Scientist: The target is cytochrome c oxidase subunit VIb from Dimargaritaceae, or possibly one domain of it: MASNASTEAFPKALNRAERKVCWKARDDLFACLDTQQKPTDDLHHVPAGCAQVYKVYESQCPPAWTDYFIKRRALEIKKAKQLEMMKRLPGNES

The starting antibody Fv, numbered sequentially along its heavy (H:) and light (L:) chains, is: VH: EVQLVESGGGLVQPGGSLRLSCAASGFTISKYNMSWVRQAPGKGLEWVATIRKVFSTTYYLDSVKGRFTISRDSSKNTLYLQMNSLRAEDTAVYYCAPLGSDKFGYWGQGTLVTVSS VL: DIQMTQSPSSLSASVGDRVTITCKASQNVYEFLAWYQQKPGKAPKTLIYLASKLHTGVPSRFSGSGSGTDFTLTISSLQPEDFATYFCLQILGKHPTFGQGTKVEIK

Computed backbone of the complex, before any changes:
């Protein structure tokens, strides 16, 4: 399975192997972002320590997916922060 | 309150150059993927170029690659399209837009580029 | 590039009619499909993003459905201001592509 990361390769739907490569690159990026001292909710600037991992991610995934997965991560971080804040409110331990 | 204002269009001879500007207000342009889209008179819409918010990665329509350059100036909140080696088939109204944005469905009003002898 | 084919190319309808426009992609674009409305001499405006989500301020008579390769825009009860040309757009890859447009005219 050759990488289809060239600029003209992404007009097509990804096969199973290509999707796994993209998902691996996503997971590596998110693991890198999770180690950052100040993780971002909305990624429009990539921390310098994760720049190379981001470039791999961008090359292996369709642009819509790269935007989608990052947006989903930002929403999940926001929901987790809201849940943590609710646990600190009086009378709400459920 | 969100506004996009394109400018810089005009009449130019084949082989000439123009620089289009798209001034944005009401949002920070560098936080969104920004695109140029064109529409030839009486024709449909055609995507031309995109600059992505991360690393300013750029993509181009094949027929404009090497001739057009999309860029932005975050300090002026402005998107640009440098158009070189213009051809008659580049004649169109040019719009800027954050294509696919869930928050901003606004397009500018467009600027007309006419490439004619 | 991914081809987007709209059907019909044009239609005539009366105020109050239910209007259905379809868009077919030559490849799976998942939900990365938007719908736009354009009136003559005006810029397009966004109606639907992510196949089915209404953009802010768009009347609820507009709805979008579908995923993968087959997408539908529905106007449940056509209003006078809805006579316009409608475009679909896929944004999955590096080269977004528009459908050719569907003109909705007064009958």
């Amino acid at each position: 399975m050759a990488s289809n990361a060239s600029t003209e390769a992404f007009p097509k739907a990804l096969n199973r192997a290509e999707r796994k490569v993209c998902w691996k690159a996503r997971d590596d990026l998110f693991a890198c972002l999770d180690t950052q001292q100040k993780p971002t909710d909305d990624l429009h600037h990539v921390p310098a320590g994760c720049a190379q991992v981001y470039k791999v991610y961008e090359s292996q995934c369709p642009p819509a997916w790269t935007d989608y997965f990052i947006k989903r991560r930002a929403l999940e971080i926001k929901k987790a922060k809201q849940l943590e804040m609710m646990k600190r409110l009086p009378g709400n331990e459920s | 309150e969100v506004q996009l204002v394109e400018s810089g269009g005009g009449l130019v001879q084949p082989g000439g150059s123009l620089r289009l500007s798209c001034a944005a207000s009401g949002f920070t342009i560098s936080k969104y993927n920004m695109s140029w889209v064109r529409q030839a008179p009486g024709k449909g819409l055609e995507w031309v170029a995109t600059i992505r918010k991360v690393f300013s990665t750029t993509y181009y329509l094949d027929s404009v690659k090497g001739r057009f350059t999309i860029s932005r100036d975050s300090s002026k909140n402005t998107l640009y399209l440098q158009m070189n080696s213009l051809r008659a088939e580049d004649t169109a109204v040019y719009y800027c837009a954050p294509l696919g944005s869930d928050k901003f469905g606004y397009w500018g009003q467009g600027t007309l580029v006419t490439v004619s002898s | 590039d991914i081809q987007m084919t709209q059907s019909p190319s044009s239609l005539s309808a009366s105020v109050g009619d239910r209007v259905t426009i379809t868009c077919k992609a030559s490849q799976n674009v998942y939900e990365f499909l938007a719908w736009y409305q354009q009136k003559p001499g005006k810029a397009p405006k966004t109606l639907i993003y992510l196949a089915s989500k209404l953009h802010t301020g768009v009347p609820s008579r507009f709805s979008g459905s579908g995923s993968g390769t087959d997408f539908t825009l529905t106007i449940s009860s056509l209003q006078p201001e809805d006579f316009a040309t409608y475009f679909c757009l896929q944004i999955l890859g590096k080269h977004p592509t528009f459908g050719q447009g569907t003109k909705v005219e007064i009958k």

Colleague: Every structure and binding effect here is a computer prediction, and none is measured.

Scientist: Is it true that the L:L92G variant binds more poorly than the starting design?

Colleague: Yes, it is predicted to. In CDR-L3, L:L92 rests against target P62 and forms a backbone-to-backbone hydrogen bond with target A64. With glycine, the complex has no reliable pose. Glycine could form the same bond in principle, so I suspect the leucine side chain helps hold the loop in position. The starting design remains the baseline.

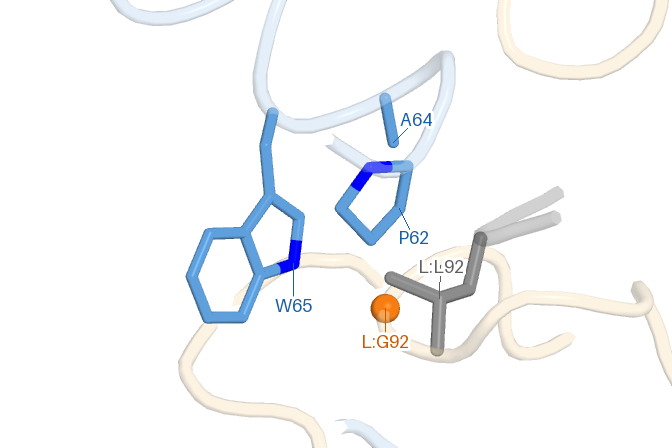
L:L92G beside target P62, A64 and W65, with the old side chain in gray, the new in orange and target residues in blue. Dashes in these pictures mark polar contacts in a single prediction; the text goes by what most predictions agree on, which may be fewer bonds.

Scientist: Judge H:F55W together with L:E31Y. Does binding drop?

Colleague: Yes, predicted binding drops sharply. H:F55 in CDR-H2 lies against target V46, A51, Y54 and K55, while L:E31 in CDR-L1 only grazes target Y68. The variant cannot be placed with confidence. Tryptophan may be too large for the patch that phenylalanine occupies, but either mutation could be responsible, and neither is kept.

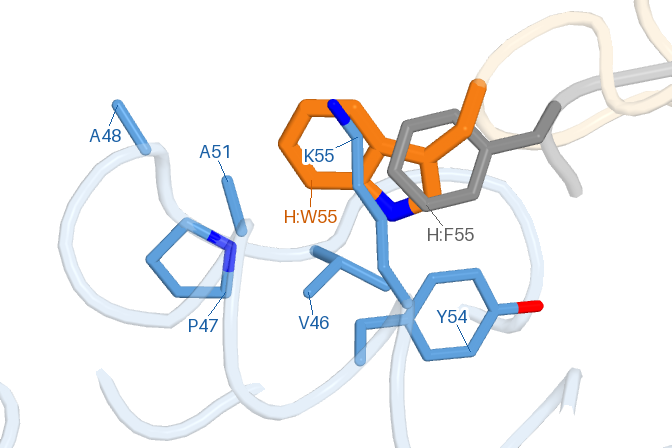
H:F55W near target V46, A51, Y54 and K55.

Scientist: What is the effect of H:K31Y with H:V54I?

Colleague: Positive, in the prediction. In CDR-H1, H:Y31 keeps the lysine's packing against target H44 and adds a backbone hydrogen bond to it. In CDR-H2, H:V54 touches target H44 and Y54, whereas the longer isoleucine meets V46 and Y54. Elsewhere, H:K65 gains a salt bridge with target E8.

An aromatic ring beside histidine and more hydrocarbon beside valine both make chemical sense, though I cannot divide the credit. Both mutations enter the baseline.

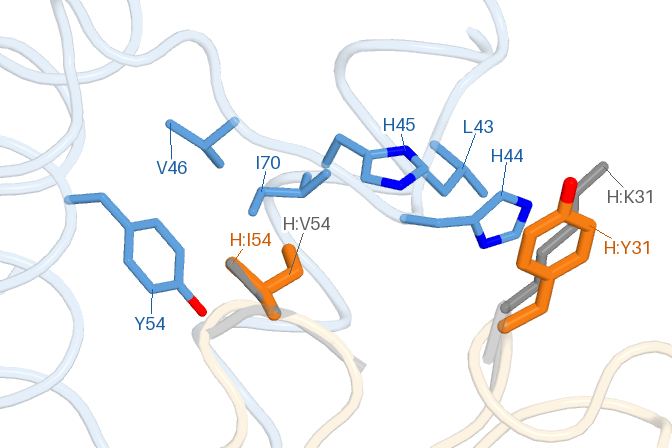
H:V54I and H:K31Y with target H44, V46 and Y54.

Scientist: Does L:G93W push affinity up or down?

Colleague: Down, and by a lot, according to the model. L:G93 in CDR-L3 just brushes target F10 and P63. Tryptophan spreads across target P11, K12, A13, L14 and P62, so the added contact does not explain the loss. Perhaps accommodating such a large ring disturbs the surrounding fit.

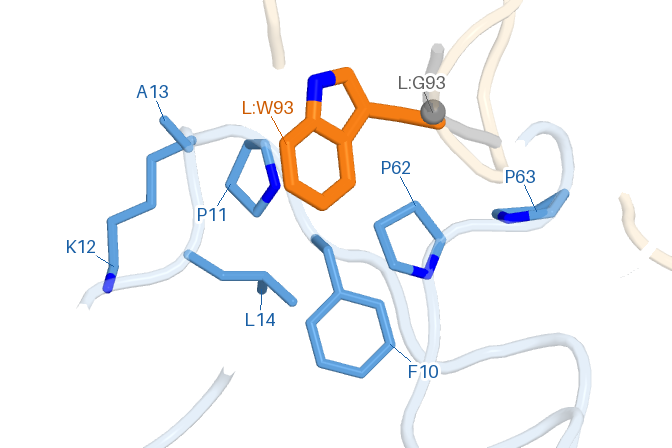
L:G93W with target residues F10 to L14, P62 and P63.

Scientist: Is L:Y30N likely to hurt the interaction?

Colleague: Yes, it is expected to hurt badly. L:Y30 in CDR-L1 packs against W65 on a target helix, and with asparagine no dependable binding arrangement emerges. A small polar amide is probably a poor substitute for an aromatic ring against tryptophan's broad face. The tyrosine stays.

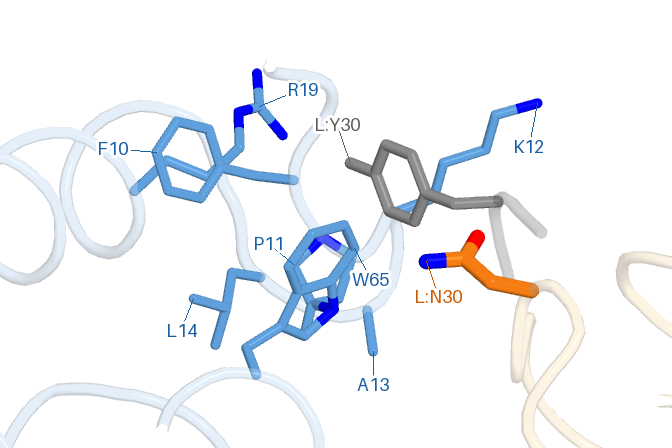
L:Y30N near target W65, R19 and residues F10 to L14.

Scientist: Is H:K53Y predicted to strengthen or weaken binding?

Colleague: To weaken it greatly. H:K53 in CDR-H2 makes only glancing contact with target L43, H44 and D67, yet the tyrosine variant has no convincing pose. Such light contacts say little about why. Lysine's flexibility, or its positive charge near the acidic D67, may matter.

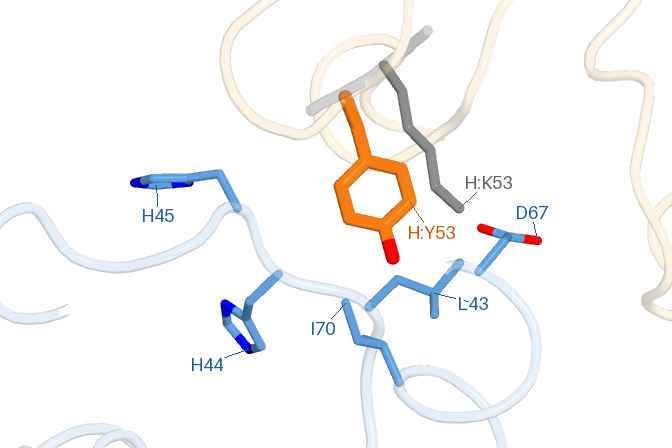
H:K53Y beside target L43, H44 and D67.

Scientist: Would I be right that L:L92Q binds more poorly than the baseline?

Colleague: Yes, far more poorly in the prediction. The model no longer settles on a complex, so leucine's packing on target P62 and its backbone bond to A64 have no clear replacement. Taken with the glycine variant, this suggests that having a side chain is not enough, and that leucine's branched, nonpolar shape suits the proline ring.

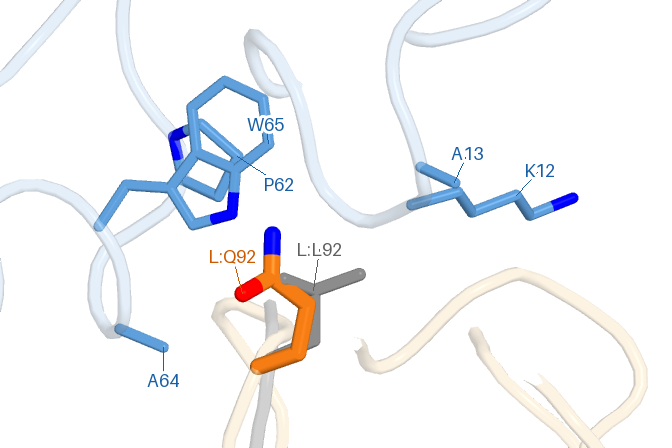
L:L92Q, with the variant laid onto the earlier design's pose, near target P62, A64 and W65.

Scientist: What about H:S101Q? Does binding fall?

Colleague: Yes, computed binding falls steeply. H:S101 in CDR-H3 has no consistent contact with the target, and glutamine leaves the whole pose uncertain. There is no lost contact to blame. A longer polar side chain might be costly to bury here, but that is a guess.

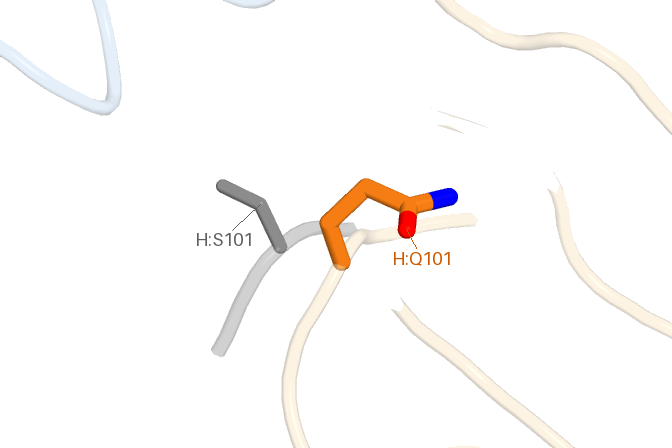
H:S101Q, with no target residue close enough to be drawn.

Scientist: How would you sum up the effect of H:Y31S?

Colleague: Strongly negative, as modelled. The baseline's tyrosine packs on target H44 and makes a backbone hydrogen bond to it, while the serine variant finds no trustworthy pose. Serine still offers a hydroxyl, but presumably it is too short to cover the histidine.

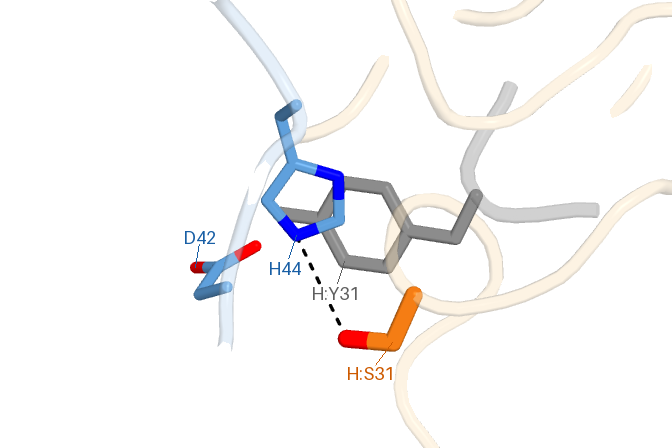
H:Y31S near target D42 and H44.

Scientist: And H:Y31N at the same position: does affinity go up or down?

Colleague: Far down, the model predicts, again without a well-defined complex. Asparagine is somewhat larger than serine and hydrogen bonds readily, but that does not make up for tyrosine. Both tyrosine and the original lysine pack against target H44, so reach and packing surface seem to be what counts.

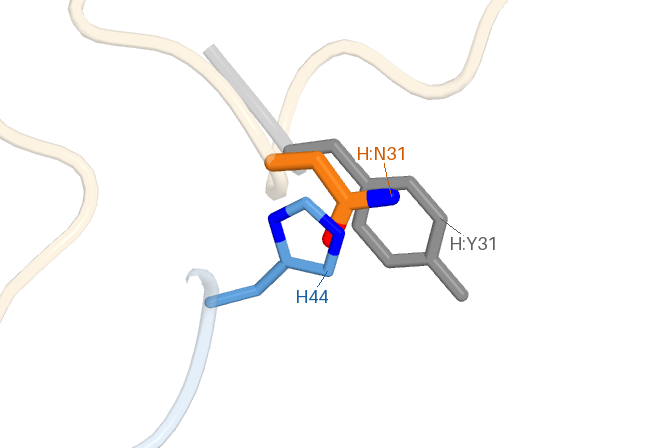
H:Y31N, with the variant laid onto the earlier design's pose, beside target H44.

Scientist: Should I expect H:K53Q to harm the interaction?

Colleague: Yes, the predicted harm is severe. Lysine's faint contacts with target L43, H44 and D67 give way to an unresolved pose. Glutamine is flexible and slimmer than tyrosine, so bulk alone is an unlikely explanation. Both replacements remove the positive charge, which makes it a plausible common cause.

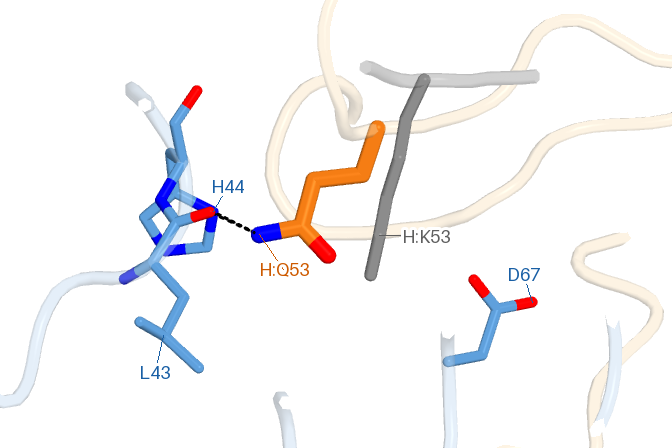
H:K53Q with target L43, H44 and D67.

Scientist: Do L:L92W and L:H95E together strengthen or weaken binding?

Colleague: They are predicted to weaken it greatly. In the baseline's CDR-L3, L:L92 engages target P62 and A64, and L:H95 hydrogen bonds to target E8. The variant has no credible pose. Tryptophan could crowd the leucine's site, and glutamate could repel E8, but their effects cannot be separated. Both mutations are discarded.

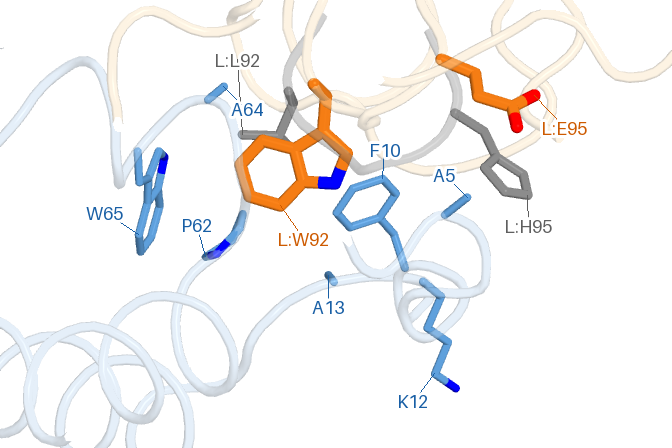
L:L92W and L:H95E near target F10, P62, A64 and W65.

Scientist: Is L:F32E a weaker binder than the baseline?

Colleague: Yes, much weaker by prediction. L:F32 in CDR-L1 nestles against A64, W65 and Y68 on the target helix. With glutamate, the model cannot place the antibody reliably. That patch is largely nonpolar and aromatic, so a carboxylate would probably shed its water with little in return.

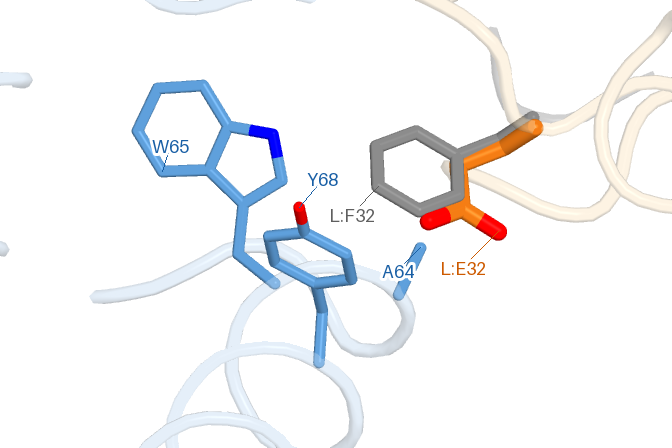
L:F32E, with the variant laid onto the earlier design's pose, against target A64, W65 and Y68.

Scientist: Give me your verdict on L:G93T. Does binding drop?

Colleague: No, predicted binding climbs. Where glycine only skims target F10 and P63, threonine packs against the target loop at F10, P11 and K12. Its neighbor L:K94 gains a backbone-to-backbone hydrogen bond with F10, although H:Y31 loses its backbone bond to target H44.

A small branched side chain may fill the space and steady CDR-L3 without the disruption that tryptophan seems to cause. This variant becomes the baseline.

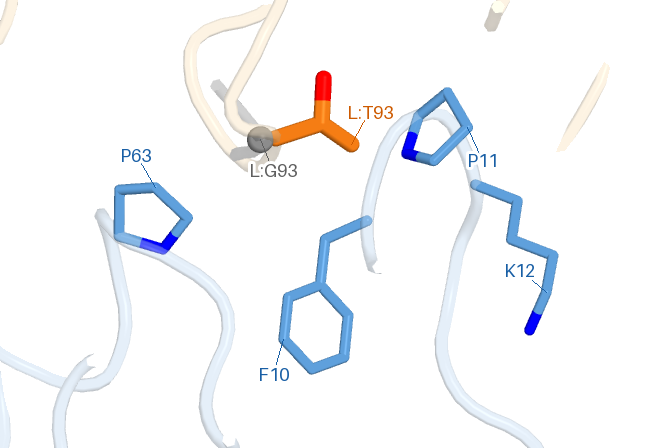
L:G93T with target F10, P11, K12 and P63.

Scientist: Briefly, what does H:F55Y do to binding?

Colleague: Its predicted effect is neutral. Tyrosine preserves phenylalanine's packing on target V46, A51 and Y54, and adds a hydrogen bond to the backbone of V46. That bond may only repay the cost of taking the hydroxyl out of water. The baseline keeps phenylalanine.

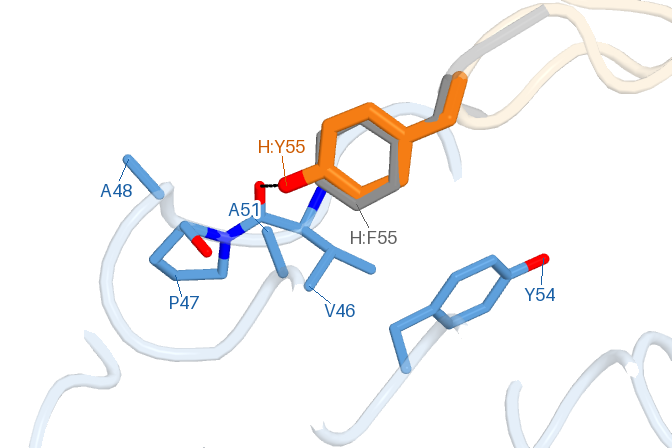
H:F55Y beside target V46, A51 and Y54.

Scientist: With L:T93 now in place, does H:Y31S move affinity up or down?

Colleague: Down, with a large predicted loss. Tyrosine packs against target H44, whereas serine hardly reaches it. Since this baseline already lacks the backbone hydrogen bond at that position, the result points more directly to side-chain packing as the tyrosine's contribution. It stays.

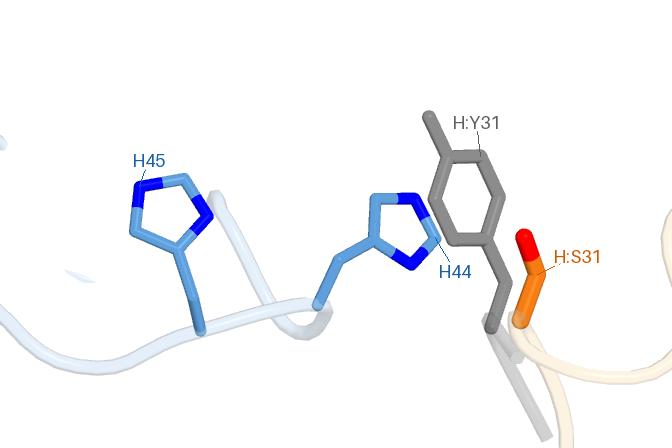
H:Y31S near target H44 and H45.

Scientist: Is H:S101I likely to hurt the interaction?

Colleague: No, it is expected to help. Serine has no lasting contact, but isoleucine reaches from CDR-H3 to pack against D67 and Y68 on the target helix. Glutamine fares very poorly here on an earlier baseline, so the benefit probably comes from a branched, nonpolar surface beside the tyrosine ring rather than from size alone. The mutation is kept.

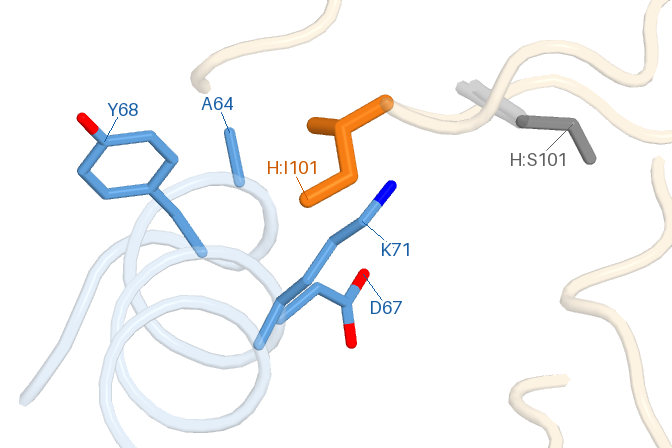
H:S101I, with the old binder laid onto the new pose, near target A64, D67, Y68 and K71.

Scientist: Which design is best overall?

Colleague: The one carrying H:K31Y, H:V54I, L:G93T and H:S101I. It is predicted to bind far better than the start, and its modelled interface is confident.

Its sequence is: VH: EVQLVESGGGLVQPGGSLRLSCAASGFTISYYNMSWVRQAPGKGLEWVATIRKIFSTTYYLDSVKGRFTISRDSSKNTLYLQMNSLRAEDTAVYYCAPLGIDKFGYWGQGTLVTVSS VL: DIQMTQSPSSLSASVGDRVTITCKASQNVYEFLAWYQQKPGKAPKTLIYLASKLHTGVPSRFSGSGSGTDFTLTISSLQPEDFATYFCLQILTKHPTFGQGTKVEIK

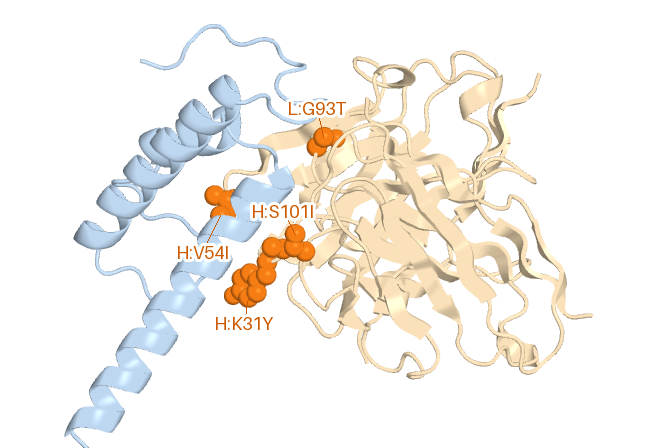
The whole final complex, with the target in pale blue, the binder in pale orange and the side chains that differ from the start as orange spheres.

Scientist: So what does this target want from a binder?

Colleague: The predictions favor close, nonpolar packing along the target's stretch from P62 to Y68. That means aromatic rings at L:30 and L:32 against W65 and its neighbors, leucine at L:92 against P62, and isoleucine at H:101 against D67 and Y68. The target loop around P11 and K12 suits a compact threonine at L:93.

Toward target H44, they favor tyrosine at H:31. The nearby patch of V46, A51 and Y54 takes phenylalanine or tyrosine at H:55, with H:I54 alongside. Lysine is preferred at H:53, where it hydrogen bonds to the backbone of target L43 in the final model.

Complementary polar contacts accompany this packing. H:R52 forms salt bridges with target E58 and D67, H:D102 pairs with K71, and H:N33 and H:T57 hydrogen bond to D67 and E58, respectively. No variant changes these positions, so their importance is inferred from the structure alone.

The predictions argue against replacing the packing residues with small, polar or charged ones, putting glutamine at H:101, or removing the lysine at H:53. They also disfavor a bulky ring at L:93, where a modest side chain does better despite touching less of the target.